# Shaping a minibinder against an antibiotic biosynthesis monooxygenase

The target is an antibiotic biosynthesis monooxygenase from Myxococcota, or possibly one domain of it: MNEEIVWTLDGDIREGKQDELRALLSRASESVESEEAGTLGWEMFLSEDGTKLHALERYADSKAALAHLGGFAKIAKDFMAMVEVTGFAVYGAASEELRAAIADWQPRYHAPFGGFRR

The starting binder has 68 residues: SVEDLPPEEQREYRRRSKARIWPMFASIAAALIRVYERDAAKNNPPNRAIGQAAINVLDFLPELKKSP

A model of the two together, with the target as the first chain:
């Protein structure tokens, strides 16, 4: 039950790319919602000055997170052309396979320590 | 955040996040295949989402390799 994985991704939106990024993320959000039952939340937030993307993503377990990464391949080239990733934080007990898959993103891992989520 | 790192580590972080997209997805494909094979070895039902995800990455690997 407490197998959920949450992660946050922070990035600088490249100059002039906010509108294109919004369109890409809107299409991606529709695809994720319709195709990925294990992706429980996929939310994209914009900083107040419009220059930074803050993603908050919630997965039922490490396998669901891995499956999402496979789907991300479809948009990865376009996404990285619009966003420079500046941070990646993972919350939960990520499996060995998930950790191996995301190692190049240099995630900061955080284990459960208290609290609850409904 | 990357801003909390020493300047050299900030540069390396940004370089890795941009210039290494192909190795990143090769790692993702390897992980997906490992999970799929581990489930098969335990006689667990195949995870269709994992299988489809592996296909997605393998289909896009040649295009991702061209990015850098």
């Amino acid at each position: 039950m407490n197998e959920e994985i949450v992660w946050t991704l922070d990035g600088d939106i490249r100059e002039g790319k906010q509108d294109e990024l919004r369109a890409l993320l809107s299409r991606a959000s529709e695809s994720v919602e319709s195709e990925e039952a294990g992706t429980l939340g996929w939310e994209m937030f914009l900083s107040e000055d419009g220059t930074k993307l803050h993603a908050l993503e919630r997965y039922a377990d490490s396998k669901a997170a891995l499956a999402h990464l496979g789907g991300f391949a479809k948009i990865a080239k376009d996404f990285m052309a619009m966003v420079e990733v500046t941070g990646f934080a993972v919350y939960g007990a990520a499996s060995e396979e998930l950790r191996a898959a995301i190692a190049d993103w240099q995630p900061r891992y955080h284990a459960p320590f208290g609290g609850f989520r409904r | 955040s990357v801003e909390d790192l020493p300047p050299e580590e900030q540069r390396e972080y940004r370089r890795r996040s941009k210039a290494r997209i192909w190795p990143m997805f090769a790692s993702i494909a390897a992980a997906l295949i490992r999970v799929y094979e581990r489930d098969a070895a335990k006689n667990n039902p195949p995870n269709r989402a994992i299988g489809q995800a592996a296909i997605n990455v393998l289909d896009f690997l040649p295009e991702l390799k061209k990015s850098p």

The site is mostly helical. Target Leu66, Leu69, Phe72, Met80 and Trp105 offer hydrophobic surface, while target Lys63, Lys77 and Glu97 offer charges. The binder lays two helices across it.

All structures and outcomes here are computed predictions, untested by experiment. Each trial makes substitutions in the template, the best binder so far, and they carry forward only if they improve on it.

## The first helix and its neighbours

Trial 1. Binder Ala31 rests against target Glu97 and Ala101. Is Ala31Trp positive, negative or null for affinity?

Prediction: Negative, most likely. The tryptophan also reaches target Ala100, but binder Arg34 leaves target Glu97. The large ring may crowd a spot better suited to a methyl group.

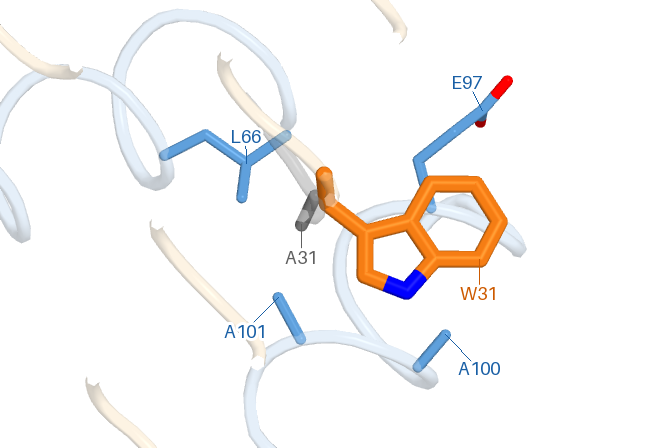
Ala31Trp near target Glu97, Ala100 and Ala101, with the old side chain gray, the new one orange and target residues blue. In every panel, a dashed line is a polar contact in that particular model; a bond that most other predictions lack is treated as absent in the text.

Trial 2. Binder Met24, Leu32 and Arg34 touch target Trp105, Leu66 and Glu97, respectively. Does Met24Ile + Leu32Trp + Arg34Lys undermine what the template does well?

Prediction: Yes, it undermines it. Binder Ile24 keeps its partner, Lys34 nearly loses its own, and Trp32 hydrogen-bonds to the target's Leu66 backbone. The binder shifts, separating its Ile28 from target Ala101, perhaps to accommodate the tryptophan.

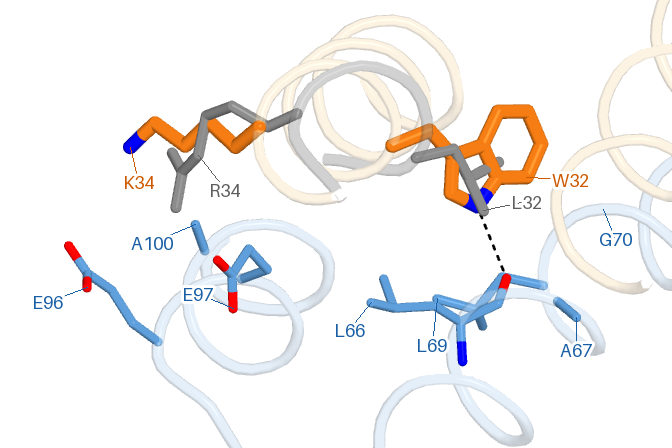
Leu32Trp + Arg34Lys near target Leu66, Gly70 and Glu97.

## The second helix and the chain ends

Trial 3. Binder Ala53 sits against target Ala67, while binder Arg16 and Ser67 graze target Gln106 and Lys77. Does Arg16Gln + Ala53Gln + Ser67Trp reduce affinity?

Prediction: Yes, affinity seems to decrease. Binder Gln53 hydrogen-bonds to the target backbone at Ala67 and Gly71, and binder Trp67 meets target Lys77. However, the binder moves and its Glu63 loses a salt bridge to that lysine. The added contacts may not repay the disturbed fit.

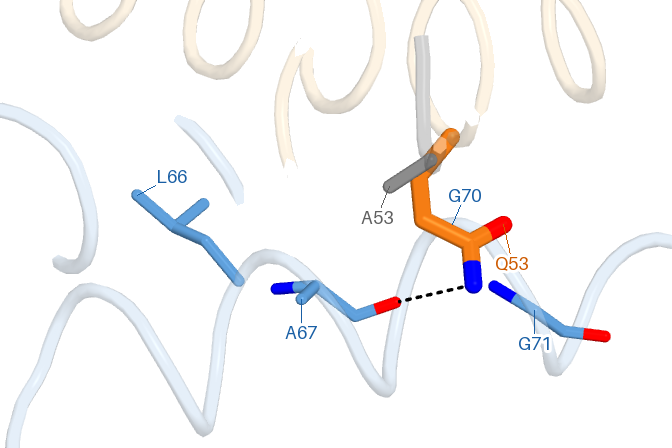
Ala53Gln near target Ala67, Gly70 and Gly71.

Trial 4. Binder Arg38 forms a salt bridge with target Glu97, while binder Ser1 and Leu64 only brush the target. Does Ser1Leu + Arg38Glu + Leu64Ile make a better binder?

Prediction: No, it is about the same. Binder Leu1 and Ile64 find no lasting partners, and Glu38 puts a negative charge beside target Glu97. The salt bridge seems dispensable, possibly because water screens these charges.

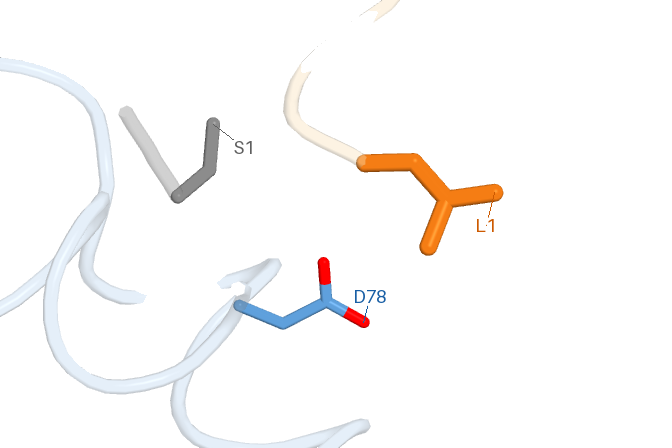
Ser1Leu with target Asp78, the old binder overlaid on the new pose.

Trial 5. Binder Ser1 skims target Thr86 and Arg108. Would you rate Ser1Gly positive, negative or null?

Prediction: Null, most likely. Glycine keeps the same faint contacts, suggesting that this side chain contributes little. Elsewhere, target Lys77 trades its salt bridge with binder Glu63 for contact with binder Ile21.

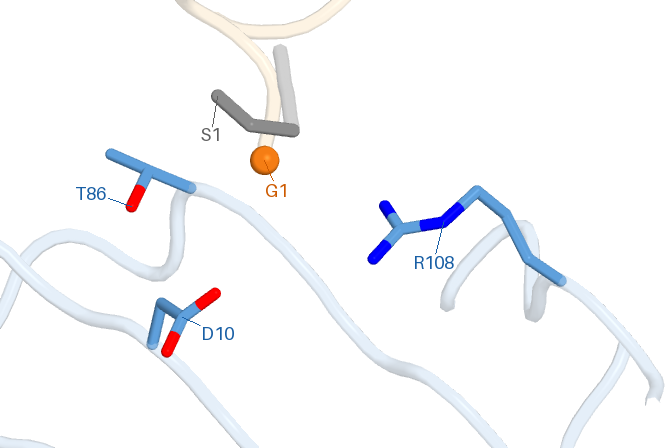
Ser1Gly near target Thr86 and Arg108.

## Around target Phe72 and Trp105

Trial 6. Binder Phe25 nestles against target Phe72, Ala73 and Ala76. Does Phe25Val undermine the template?

Prediction: Yes, it does. Valine retains only a glancing contact with target Ala73, and binder Ile28 loses target Ala101. Although hydrophobic, valine is probably too short to replace the ring.

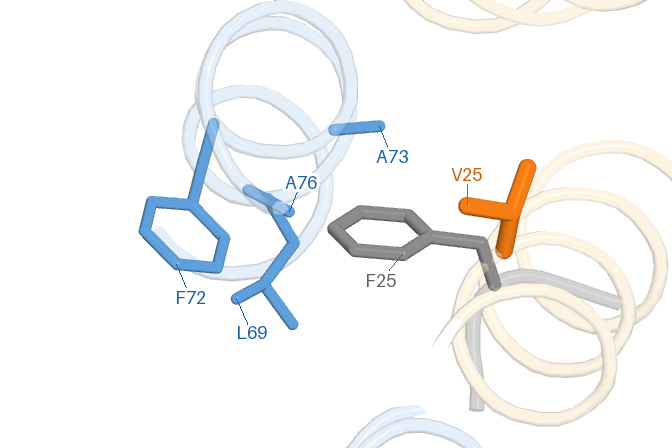
Phe25Val near target Phe72, Ala73 and Ala76.

Trial 7. Binder Met24 lies against target Trp105. Does Met24Arg reduce affinity?

Prediction: No, affinity seems to increase, and Arg24 enters the template. It touches both target Asp104 and Trp105. Binder Phe25 now reaches that tryptophan too, and binder Ser27 and Asn47 hydrogen-bond to target Asp104 and Lys63. The gain may reflect better seating of the whole neighbourhood.

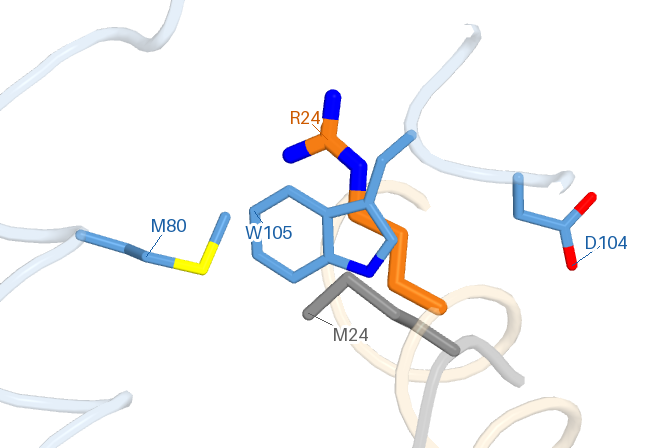
Met24Arg near target Met80, Asp104 and Trp105.

Trial 8. Binder Ile28 contacts target Leu69 and Ala101, binder Val57 meets target Ala73, and binder Arg20 lies near the similarly charged target Arg14. Does Arg20Leu + Ile28Thr + Val57Ala make a better binder?

Prediction: No, a far worse one. No reliable bound arrangement emerges, so contacts cannot explain the drop. Removing hydrophobic surface from both helices is a plausible cause.

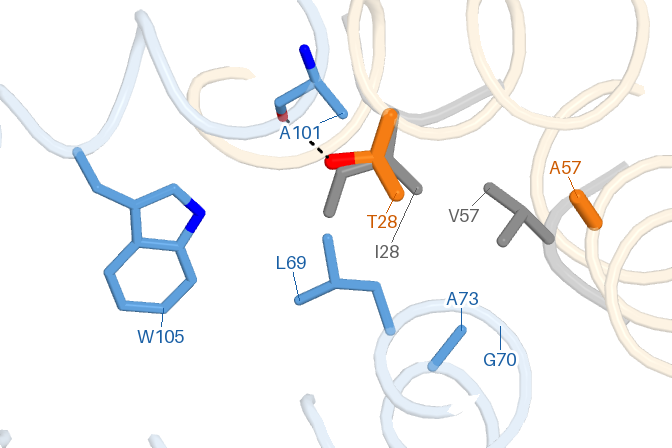
Ile28Thr + Val57Ala near target Leu69, Ala73 and Ala101.

## From target Ala67 to Glu97 and Asp104

Trial 9. Binder Pro23 grazes target Asp104, binder Ala53 rests on target Ala67, and binder Asn44 has no regular partner. Is Pro23Ser + Asn44Leu + Ala53Gly positive, negative or null?

Prediction: Positive, most likely, and all three join the template. Binder Ser23 takes over from Ser27 in hydrogen-bonding to target Asp104. Binder Leu44 stays unengaged, and Gly53 skims target Ala67 and Gly70. Removing a helical proline or easing a close approach could help, but neither is tested alone.

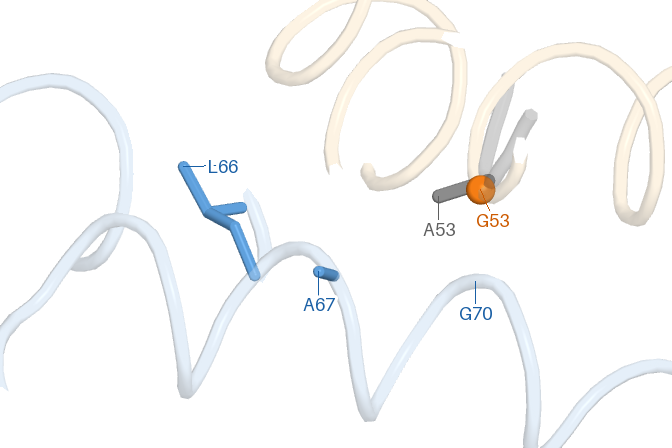
Ala53Gly near target Leu66, Ala67 and Gly70.

Trial 10. Binder Arg34 leans on target Glu97. Does Arg34Gln undermine the template?

Prediction: No, it keeps pace. Glutamine preserves the contact, so a positive charge appears unnecessary here.

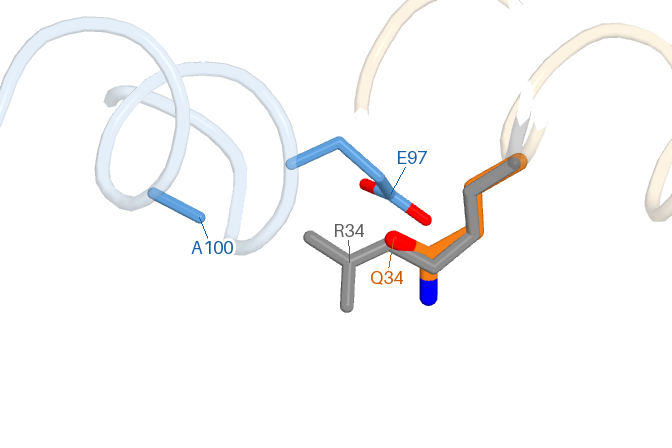
Arg34Gln near target Glu97 and Ala100.

Trial 11. Binder Ile28 touches target Leu69 and Ala101, binder Arg38 pairs with target Glu97, and binder Ile50 meets target Lys63 and Leu66. Does Ile28Asn + Arg38Ile + Ile50Met reduce affinity?

Prediction: Yes, affinity seems to fall sharply. The binder can no longer be placed reliably. Both trials with a polar residue at binder position 28 end this way, suggesting a need for hydrophobic packing there, though other substitutions accompany each.

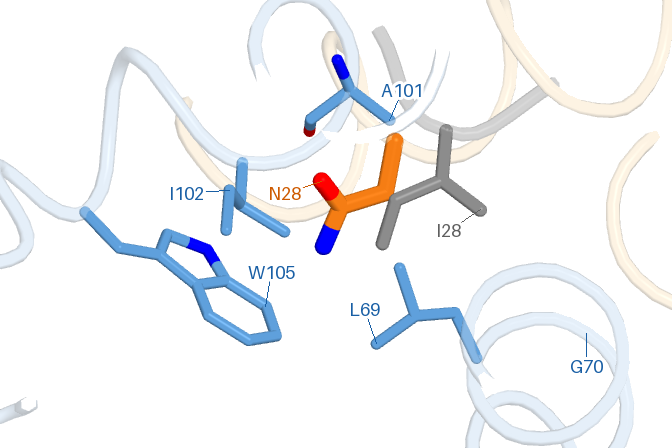
Ile28Asn near target Leu69, Ala101 and Trp105.

Trial 12. Binder Arg24 lies along target Asp104 and Trp105, hydrogen-bonding to the aspartate's backbone. Does Arg24Leu make a better binder?

Prediction: No, it is much the same, so arginine stays. Leucine keeps only the contact with target Trp105. In this template, covering that ring may matter more than the charge or the hydrogen bond.

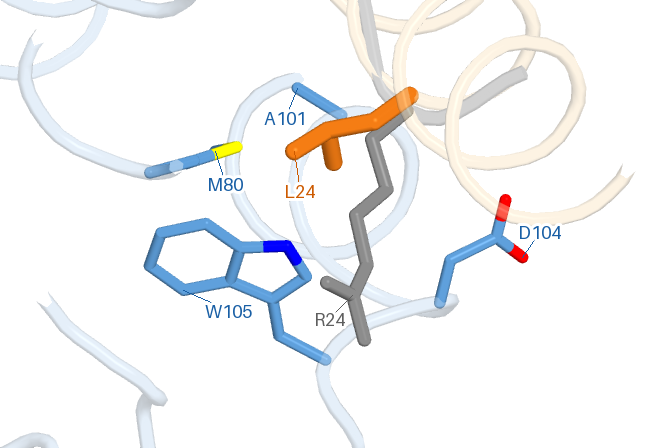
Arg24Leu near target Asp104 and Trp105.

Trial 13. Binder Ser23 hydrogen-bonds to target Asp104. How would you rate Ser23Ala: positive, negative or null?

Prediction: Null, most likely. Alanine makes no persistent contact, so the serine's hydrogen bond probably does not account for the gain in trial 9.

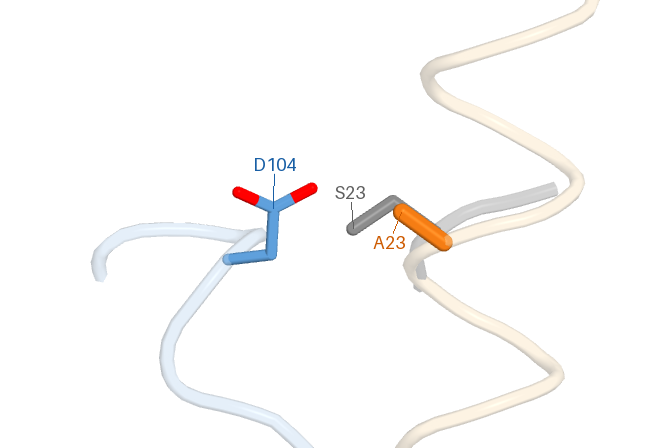
Ser23Ala near target Asp104.

## Across both binder helices

Trial 14. Binder Val35 contacts target Lys63 and Glu97, binder Gly53 skims target Ala67 and Gly70, and binder Asn56 touches target Lys74. Does Val35Trp + Gly53Ser + Asn56Tyr undermine the template?

Prediction: Yes, severely. The complex is too uncertain for its contacts to be read. All three residues grow, so crowding is plausible, but none can be singled out.

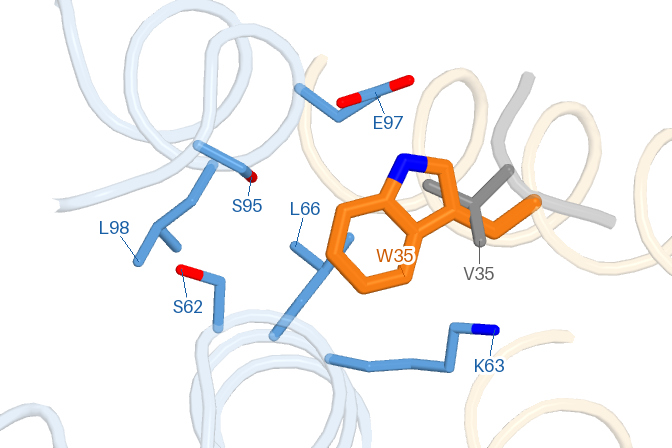
Val35Trp near target Lys63, Leu66 and Glu97.

Trial 15. Binder Arg34 rests on target Glu97, while binder Ser17 and Pro62 lack stable partners. Does Ser17Arg + Arg34Lys + Pro62Val reduce affinity?

Prediction: No, affinity seems to increase, and the template takes all three. Binder Arg17 hydrogen-bonds to the backbone of target Met80, despite lying near target Arg14. Binder Lys34 makes only faint contact, and Val62 has no steady partner. Binder Phe25 gains target Met80, and binder Asn56 bonds to the target's Gly70 backbone. Closer engagement around the methionine may help, though the credit cannot be divided.

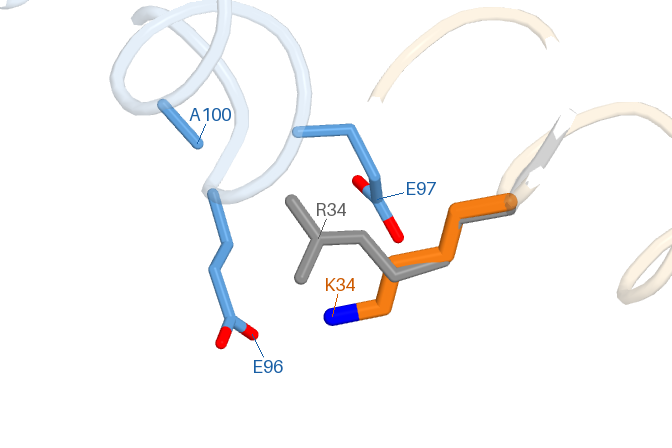
Arg34Lys near target Glu96, Glu97 and Ala100.

Trial 16. Binder Arg24 covers target Asp104 and Trp105, binder Leu32 touches target Leu66, and binder Arg38 pairs with target Glu97. Does Arg24Ser + Leu32Phe + Arg38His make a better binder?

Prediction: No, a worse one. Binder Ser24 and His38 hydrogen-bond to target Asp104 and Glu97, and binder Phe32 spreads onto target Ala67 and Gly70. However, binder positions 24 and 25 both lose target Trp105. That loss, or the extra bulk at 32, may be responsible.

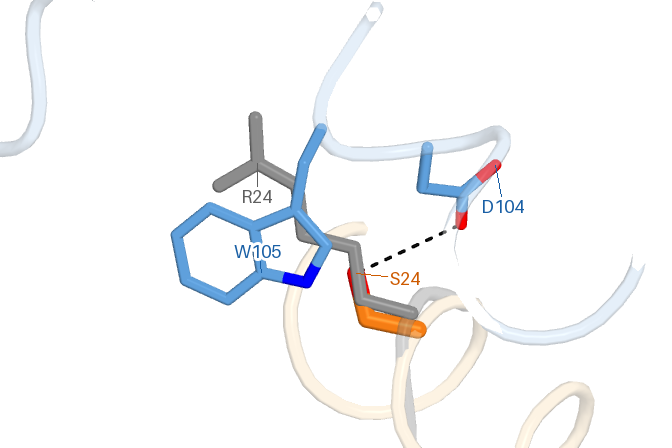
Arg24Ser near target Asp104 and Trp105.

## Around target Ala76 and Met80

Trial 17. Binder Phe25 now touches target Phe72, Ala73, Ala76, Met80 and Trp105. Binder Ile21 shares that methionine, and binder Gly53 brushes target Gly70. Is Ile21Val + Phe25Tyr + Gly53Ala positive, negative or null?

Prediction: Strongly negative, most likely. Binder Val21 keeps its partner and Ala53 meets target Ala67 and Gly70, but binder Tyr25 retains only target Ala73 and Ala76. Its hydroxyl may suit this hydrophobic patch poorly. The added methyl at 53 could also contribute, since binder Ile50 loses target Leu66 and Ala67.

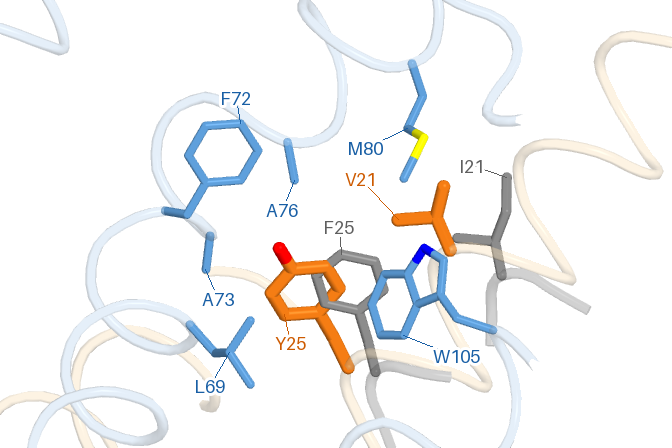
Ile21Val + Phe25Tyr near target Phe72, Ala76, Met80 and Trp105.

Trial 18. Binder Phe60 lies against target Ala76, Lys77 and Met80. Does Phe60Tyr undermine the template?

Prediction: No, it keeps pace, and phenylalanine stays. Tyrosine loses the methionine but holds the other two contacts. Beside a lysine, its hydroxyl may remain within reach of water.

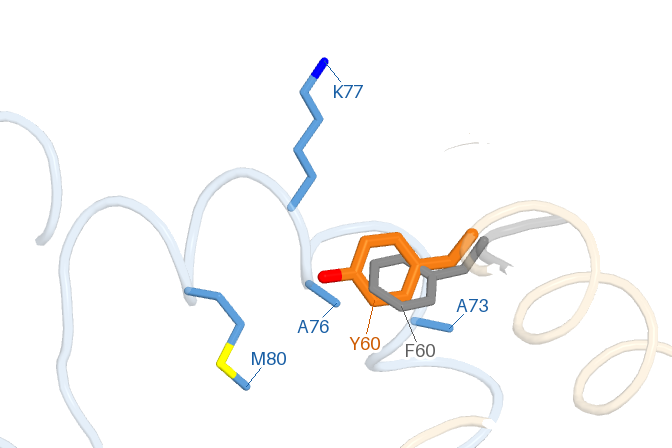
Phe60Tyr near target Ala76, Lys77 and Met80.

## The whole interface

The best design comes from trial 15 and is predicted to be far better than the start. It carries Ser17Arg + Pro23Ser + Met24Arg + Arg34Lys + Asn44Leu + Ala53Gly + Pro62Val.

Its sequence is: SVEDLPPEEQREYRRRRKARIWSRFASIAAALIKVYERDAAKNLPPNRAIGQGAINVLDFLVELKKSP

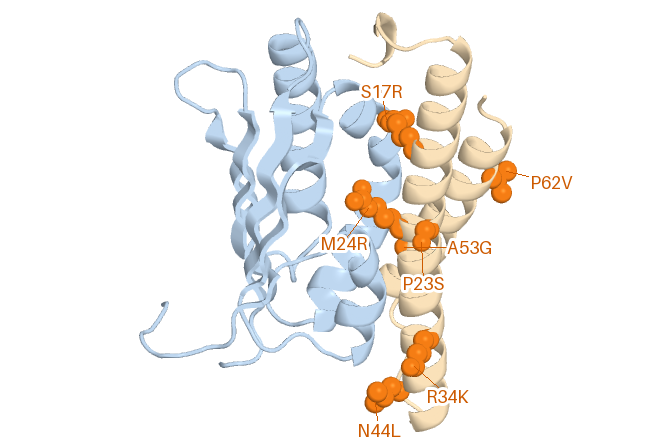
The final complex, with the target pale blue, the binder pale orange and side chains that differ from the start as orange spheres.

The predictions favor a closely fitted hydrophobic centre: binder Phe25 against target Phe72, Met80 and Trp105, and probably binder Ile28 against target Leu69 and Ala101. Binder position 24 seems to need a side chain that covers target Trp105. Arginine improves on methionine there, and leucine later matches arginine.

Around this centre, they favor a small binder residue at 31 and accept phenylalanine or tyrosine at 60. Arg17, Leu32, Val35 and Gly53 in the binder also look favorable, though only on evidence from combined substitutions. The hydrogen bond at binder position 23 and the positive charges at 34 and 38 each appear optional.

Avoid shrinking binder Phe25 to valine or putting tryptophan at 31. With less certainty, avoid tyrosine at 25, polar residues at 28, serine at 24, and added bulk at 32, 35 or 53.